# A two-helix minibinder against an Aha1-like domain

The site on this target, an Activator of Hsp90 ATPase homologue 1/2-like C-terminal domain-containing protein, mixes hydrophobic side chains with asparagines and charged groups. A binder has to cover the former while offering the latter partners to replace the water it displaces. Every structure and binding effect described here was computed, and none was measured.

Target sequence: MNTADFTTTILVSQSPEEVFNAVTNVRGWWSEEIEGNTAAQNDQFDYHYEDVHRCKIELIEVIPNQKVVWLVKENYFNFTEDKTEWTGTKPTFEITAKDGKTELRFTHFGLTSEYECFEICRGAWTNYIQNSLKKLIETGKGEPNATGKPQTENEKRLSKS

Starting binder: SEERAEKLMQFYQHQMAHRERMLQDILENPDEEGSEERAEELLEQMEEFQKAFMKMLEKIMQQ

Predicted starting complex, target first:
Amino acid sequence: MNTADFTTTILVSQSPEEVFNAVTNVRGWWSEEIEGNTAAQNDQFDYHYEDVHRCKIELIEVIPNQKVVWLVKENYFNFTEDKTEWTGTKPTFEITAKDGKTELRFTHFGLTSEYECFEICRGAWTNYIQNSLKKLIETGKGEPNATGKPQTENEKRLSKS
Amino acid sequence: SEERAEKLMQFYQHQMAHRERMLQDILENPDEEGSEERAEELLEQMEEFQKAFMKMLEKIMQQ
């Protein structure tokens, strides 16, 4: 149990197609600043949150309305000793019709308690999946990381030197 | 190190602020069935995340 991959599930009244469309609309629930393509097999995209976390992801398997598998091709966490945790792991979305509702199961294959980030990453994924993605599915509006500006006037000045 | 602790805190504060916005949205829209249960679940998530943060911060500060 302590070595199991992180997984969490949500149950919604929307159709498998609506869930699938929300999952692949990554800018709608994870970050507005996602760069690249997020919907089709072989698409690649880059995620970042300031200088704290960045990763490059490829969609290695997409089965419409049923399944999306991400491969983490590159990863950087500023706060872990091994900065490249997640590399080679597979965040996976599985969609199942269930008694007139739709279940979404998120499993991050490879994210286990052996990683230093496990508890923190589990908390962050729980937030984005249970709260942001679910809201996007149910209401059409999630809570992704907002488009960023330089956060201080000093950062703006240093950028323009 | 000090830099790792600062970045962990930055990540933690971001995740907590995100949850606080979600909680405020629930409280401003109480007409949806199950809103109280969703709010309670969100608060439990915040408590668990805080424990995870403090545990990792303690380990970093010991290095």

Each mutant was made from the best design so far, called the reference, and compared with it. Mutations were always in the binder, and the contact partners named for them belong to the target.

## Contacts from both helices

The first mutant combined E41Y and Q45A in helix 2. E41 had no stable contact, whereas Q45 lay against target T126 and hydrogen-bonded to N131. These mutations yielded a much looser predicted binder. Y41 only grazed Q130 and N131, and A45 reached nothing. Loss of the glutamine's hydrogen bond was a plausible cause, although helix 1 also lost its bonds to target Y128.

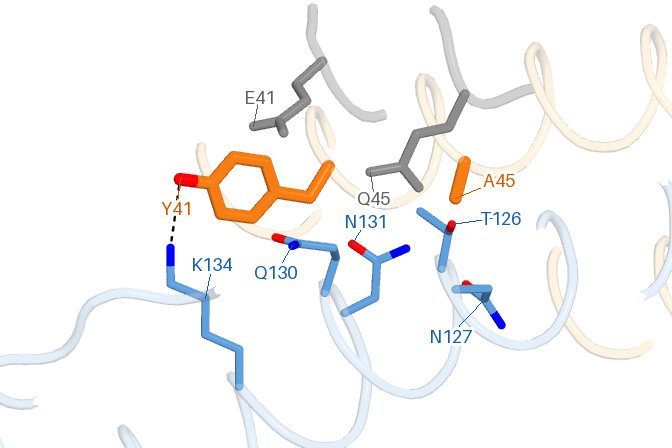
Q45A and E41Y near target T126, Q130 and N131, with old side chains gray, new ones orange and target residues blue. Throughout, dashed lines are the polar contacts of just the one model drawn; the description keeps to bonds found in a majority of the models.

F11L and Q15M changed helix 1, where F11 rested on target V52, F79, I120 and A124, and Q15 touched A124 and hydrogen-bonded to N127 and Y128. The mutant was predicted to hold on about as tightly as the reference. L11 met Y49 and F79, while M15 kept the glutamine's neighbors without its bonds. Nonpolar packing apparently compensated.

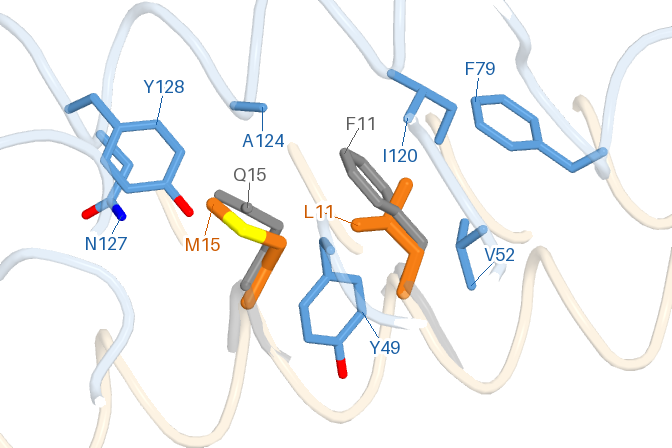
F11L and Q15M among target Y49, F79, A124, N127 and Y128.

R4Y, H14N and Q45N came next. R4 formed a salt bridge with target E116, bonded to the F79 backbone and lay along F79, T80 and E81. H14 touched Y49 and bonded to Y128 and N145, and Q45 held T126 and N131. Predicted engagement was severely impaired. No reliable binding arrangement emerged, so contacts could not explain the loss.

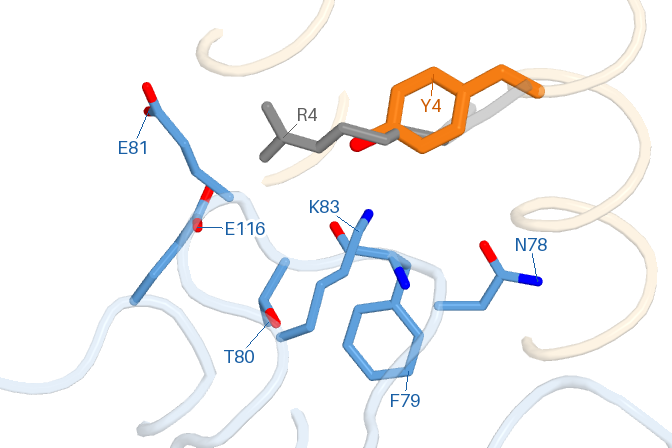
R4Y, overlaid on the reference pose, near target F79, E81 and E116.

R19F, M22Q and M56A were made together. In helix 1, R19 bonded to the target's G123 backbone and touched N127, while M22 covered N131, K135 and E143. In helix 2, M56 met F79 and E116. The result was a looser predicted binder. F19 touched G123 and N127 without bonding, Q22 bonded to N127 but left K135 and E143, and A56 kept only F79. Reduced packing may have been responsible.

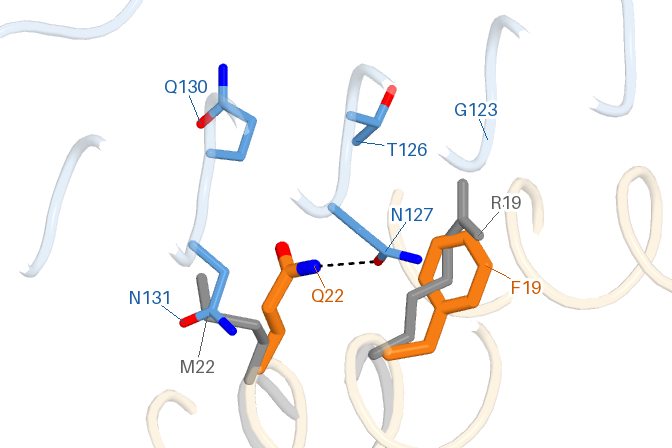
M22Q and R19F near target G123, N127 and N131, with the old binder overlaid on the new pose.

Another mutant carried Q10Y, R19H and E32K. Q10 bonded to target E50 and touched V52, R19 bonded to the G123 backbone, and the loop residue E32 had no lasting partner. The modelled grip was about as tight as the reference's. Y10 kept both partners and added Y49, H19 retained only N127, and K32 brushed T139. Either the backbone bond was dispensable here or the tyrosine offset its loss.

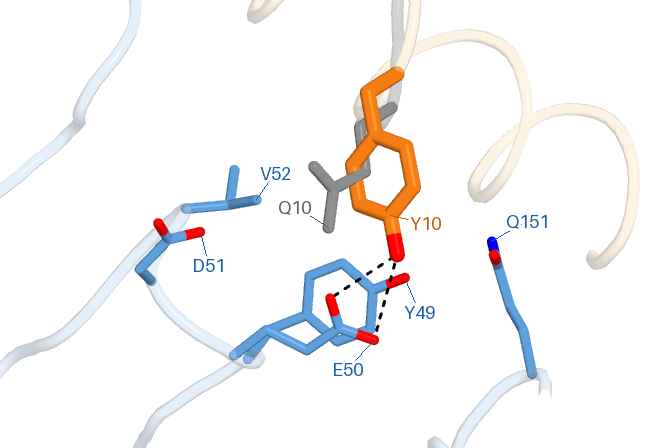
Q10Y beside target Y49, E50 and V52.

R4K, Q15M and F49L altered the salt bridge to target E116, the bonds to N127 and Y128, and the helix 2 ring lying on I120 and G123, respectively. Engagement was predicted to be greatly impaired, and the mutant could not be placed with confidence. Because Q15M had been tolerated earlier, suspicion fell on the other mutations. Lysine keeps arginine's charge but lacks its broad hydrogen-bonding group, and leucine covers less surface than phenylalanine.

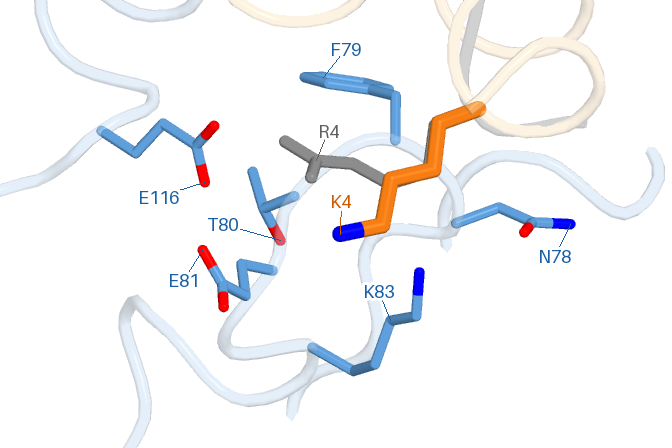
R4K, overlaid on the reference pose, near target F79, T80 and E116.

## The surface around target N127 and N131

M22F replaced the methionine on target N131, K135 and E143, and the accompanying R38K changed a helix 2 residue without a regular partner. They yielded a binder computed to be equivalent to the reference. F22 kept the methionine's contacts and added S132, while K38 stayed clear. This polar patch seemed to accept a bulky nonpolar cover.

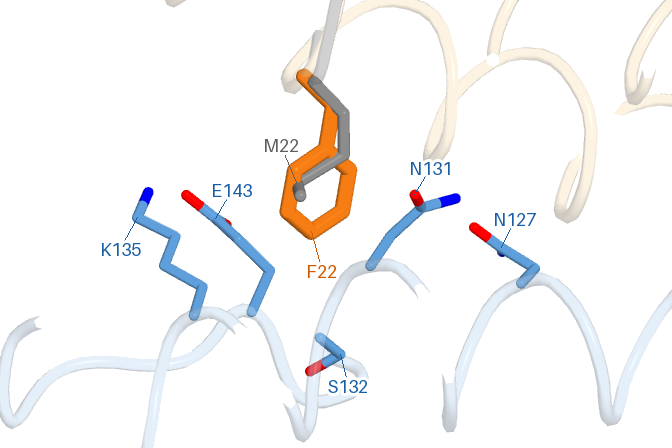
M22F against target N131, S132, K135 and E143.

M22K altered the same contact, together with E32S in the free loop and Q45L opposite target T126 and N131. The binder was then predicted to hold on far more loosely. K22 retained only N131, and neither S32 nor L45 made a stable contact. Lysine may have been unwelcome near target K135, and leucine could not reproduce the glutamine's hydrogen bond.

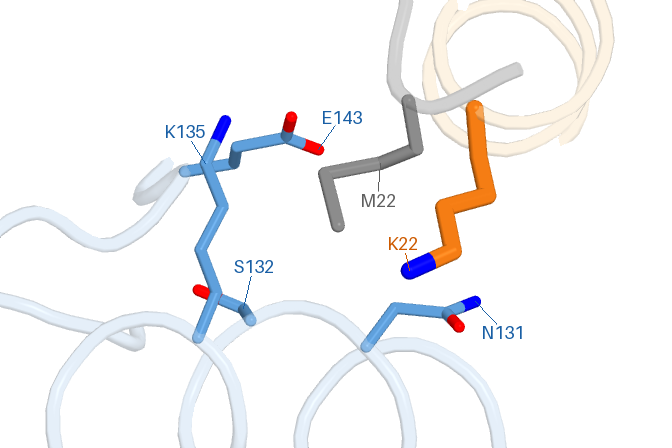
M22K near target N131, K135 and E143.

Q45E and F49I changed the helix 2 residues facing target T126 and N131, and I120 and G123, respectively. Computed engagement was heavily impaired. E45 still bonded to N131 but left T126, and I49 lost I120. The bond alone was therefore not enough in this mutant, perhaps because the added charge was costly to bury or because isoleucine fitted less well than a flat ring.

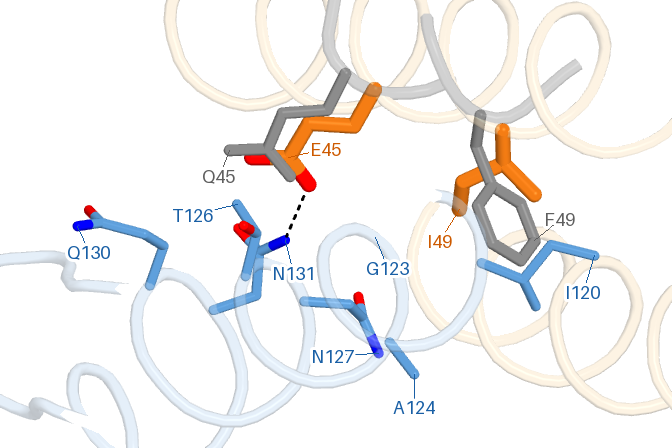
Q45E and F49I facing target I120, G123, T126 and N131.

Q10M, Q15T and M22S replaced the residues bonding to target E50, bonding to N127 and Y128, and covering N131, K135 and E143. They yielded a far looser predicted binder. M10 touched E50 and V52 without bonding, T15 reached only N127, and S22 merely bonded to E143. The short side chains probably left too much surface uncovered.

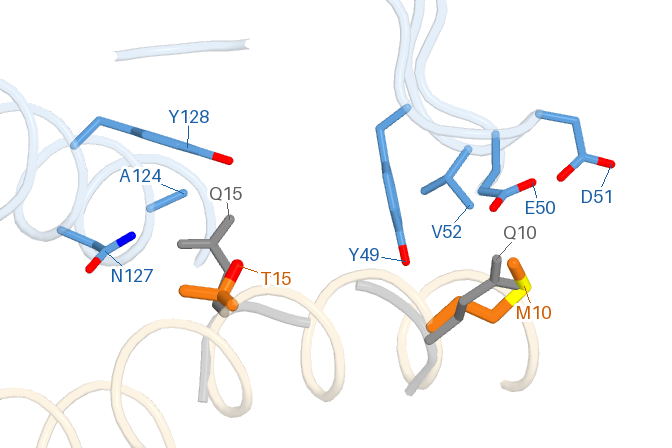
Q10M and Q15T near target E50, V52, N127 and Y128.

## The central patch and the helix 2 edge

F11L returned with H14Q, changing the ring on target V52, F79, I120 and A124 and the histidine that touched Y49 and bonded to Y128 and N145. The mutant was expected to hold on about as tightly as the reference. L11 kept only F79, but Q14 preserved both bonds and binder K7 gained packing on target D51 and V52. Glutamine evidently could mimic the histidine.

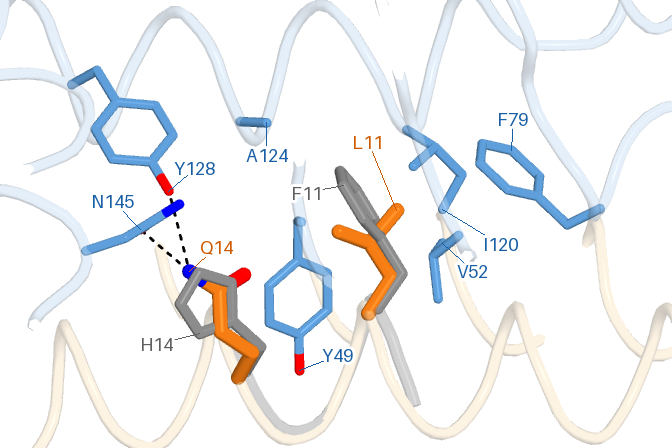
H14Q and F11L among target Y49, F79, Y128 and N145.

E32K, in the unengaged loop, was paired with Q45N, which shortened the amide reaching target T126 and N131. Predicted engagement was sharply impaired. K32 made no stable contact, and N45 only skimmed G123, T126 and N127. Since E32K had been tolerated before, the likely cause was an amide one methylene too short to bond to N131.

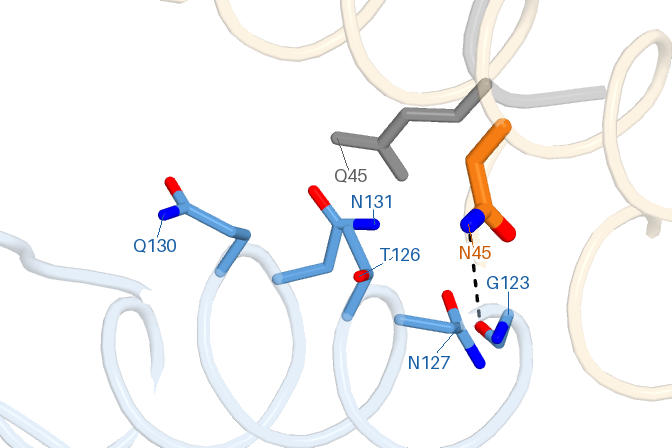
Q45N near target G123, T126, N127 and N131.

Q45A removed that amide altogether, while F53Y changed a helix 2 ring that grazed target I120. The pair yielded a much looser binder in the model. A45 lost its partners and Y53 still only grazed I120, again implicating the missing glutamine.

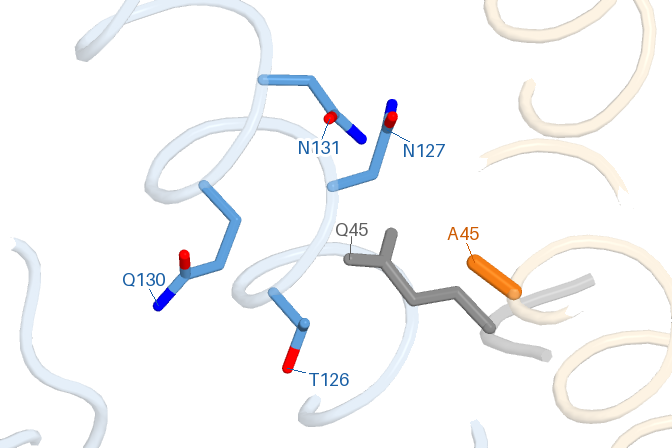
Q45A opposite target T126 and N131.

## The middle of helix 1

H14F and R19Y replaced the histidine beside target Y49, Y128 and N145 and the arginine on G123 and N127. The binder was now predicted to hold on more tightly, and this mutant became the reference. F14 lay on Y49 and N145 without hydrogen bonds, while Y19 kept both the G123 backbone bond and the N127 contact. Aromatic packing, or having less polar surface to strip of water, may have helped, but the mutations were not tested separately.

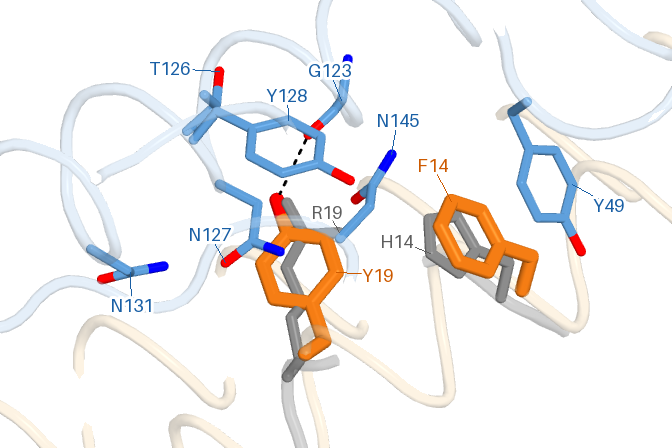
H14F and R19Y near target Y49, G123, N127 and N145.

F11W, Q15S and H18Q followed. In the new reference, F11 touched target V52, F79 and I120, Q15 touched A124, and H18 lay on Y128 and E143, bonding to N127 and the E143 backbone. Modelled engagement was greatly impaired. W11 added Y49, S15 lost contact, and Q18 bonded to Y128 and N145 instead. Binder L8 also left target I120, suggesting that the larger ring or the gap at position 15 had unsettled the helix.

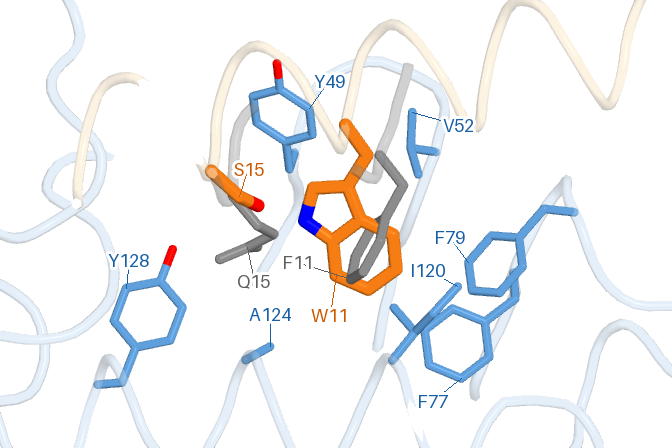
F11W and Q15S among target Y49, F79, I120 and A124.

M9R, H18N and M22F changed a residue with no stable contact, the histidine bonded to target N127 and E143, and the methionine on N131 and E143. They yielded a tighter predicted binder, which became the reference. R9 stayed clear and N18 barely reached the target, but F22 spread over N127, N131, S132, K135 and E143. Binder Y19 also gained a bond to the N127 backbone. M22F had brought no gain earlier, so the smaller residue at 18 may have let the neighboring rings settle.

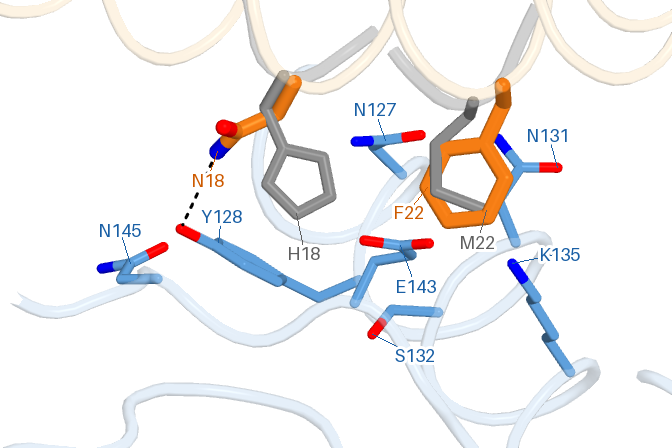
M22F and H18N near target N127, N131, K135 and E143.

N18H, Y19F and R38Q altered the asparagine skimming target N127, Y128 and N145, the tyrosine bonded to the G123 and N127 backbones, and an unengaged arginine. The mutant was predicted to hold on far more loosely. H18 bonded to N131 and the N127 backbone, F19 packed without bonding, and Q38 stayed clear. Losing the hydroxyl may have mattered, since histidine had been tolerated at 19 but the larger phenylalanine could cover backbone groups without satisfying them. Crowding by H18 was also possible.

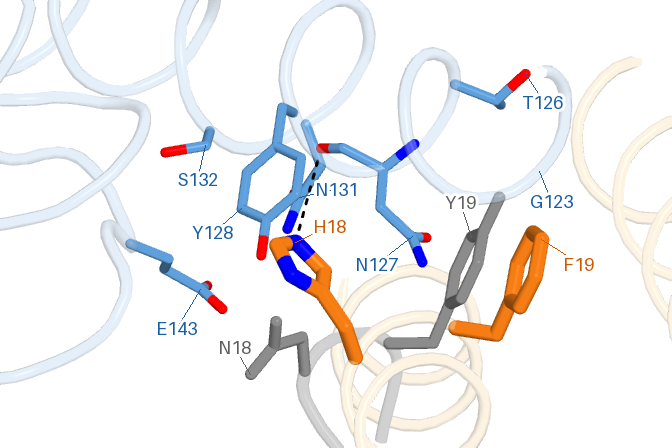
N18H and Y19F near target G123, N127 and N131.

## What the site favors

The best design carried M9R, H14F, H18N, R19Y and M22F. It had a confidently modelled interface and was predicted to bind more tightly than the starting binder.

Final binder: SEERAEKLRQFYQFQMANYERFLQDILENPDEEGSEERAEELLEQMEEFQKAFMKMLEKIMQQ

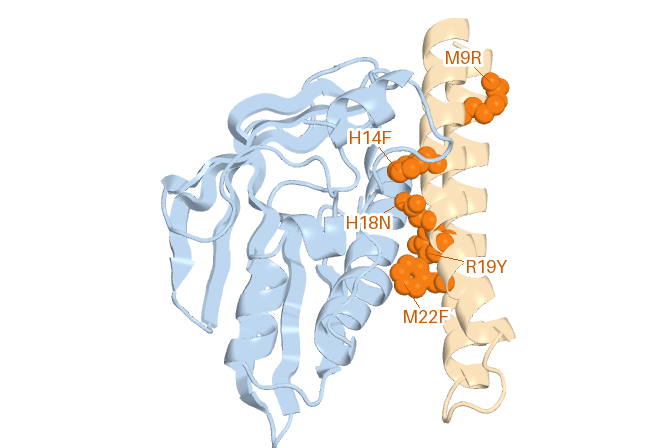
The final complex, with the target pale blue, the binder pale orange and side chains that differ from the start as orange spheres.

Because mutations came in groups, preferences at single positions remain inferences. The predictions favored keeping binder R4 beside target F79 and E116, hydrophobic L8, F11 and M56 around target F79 and I120, and binder F49 over target I120 and G123. Leucine was tolerated at 11. The most consistent preference was for glutamine at 45, long enough to reach target N131 and lie on T126, since every mutant that replaced it fared far worse.

Along helix 1, the predictions favored phenylalanine at 14 against target Y49 and N145, tyrosine at 19 bonding to the target backbone, and phenylalanine at 22 over N131 and K135, with the smaller asparagine at 18. They disfavored mutants with short side chains at 15, polar or charged ones at 22, aliphatic ones at 49, or phenylalanine at 19.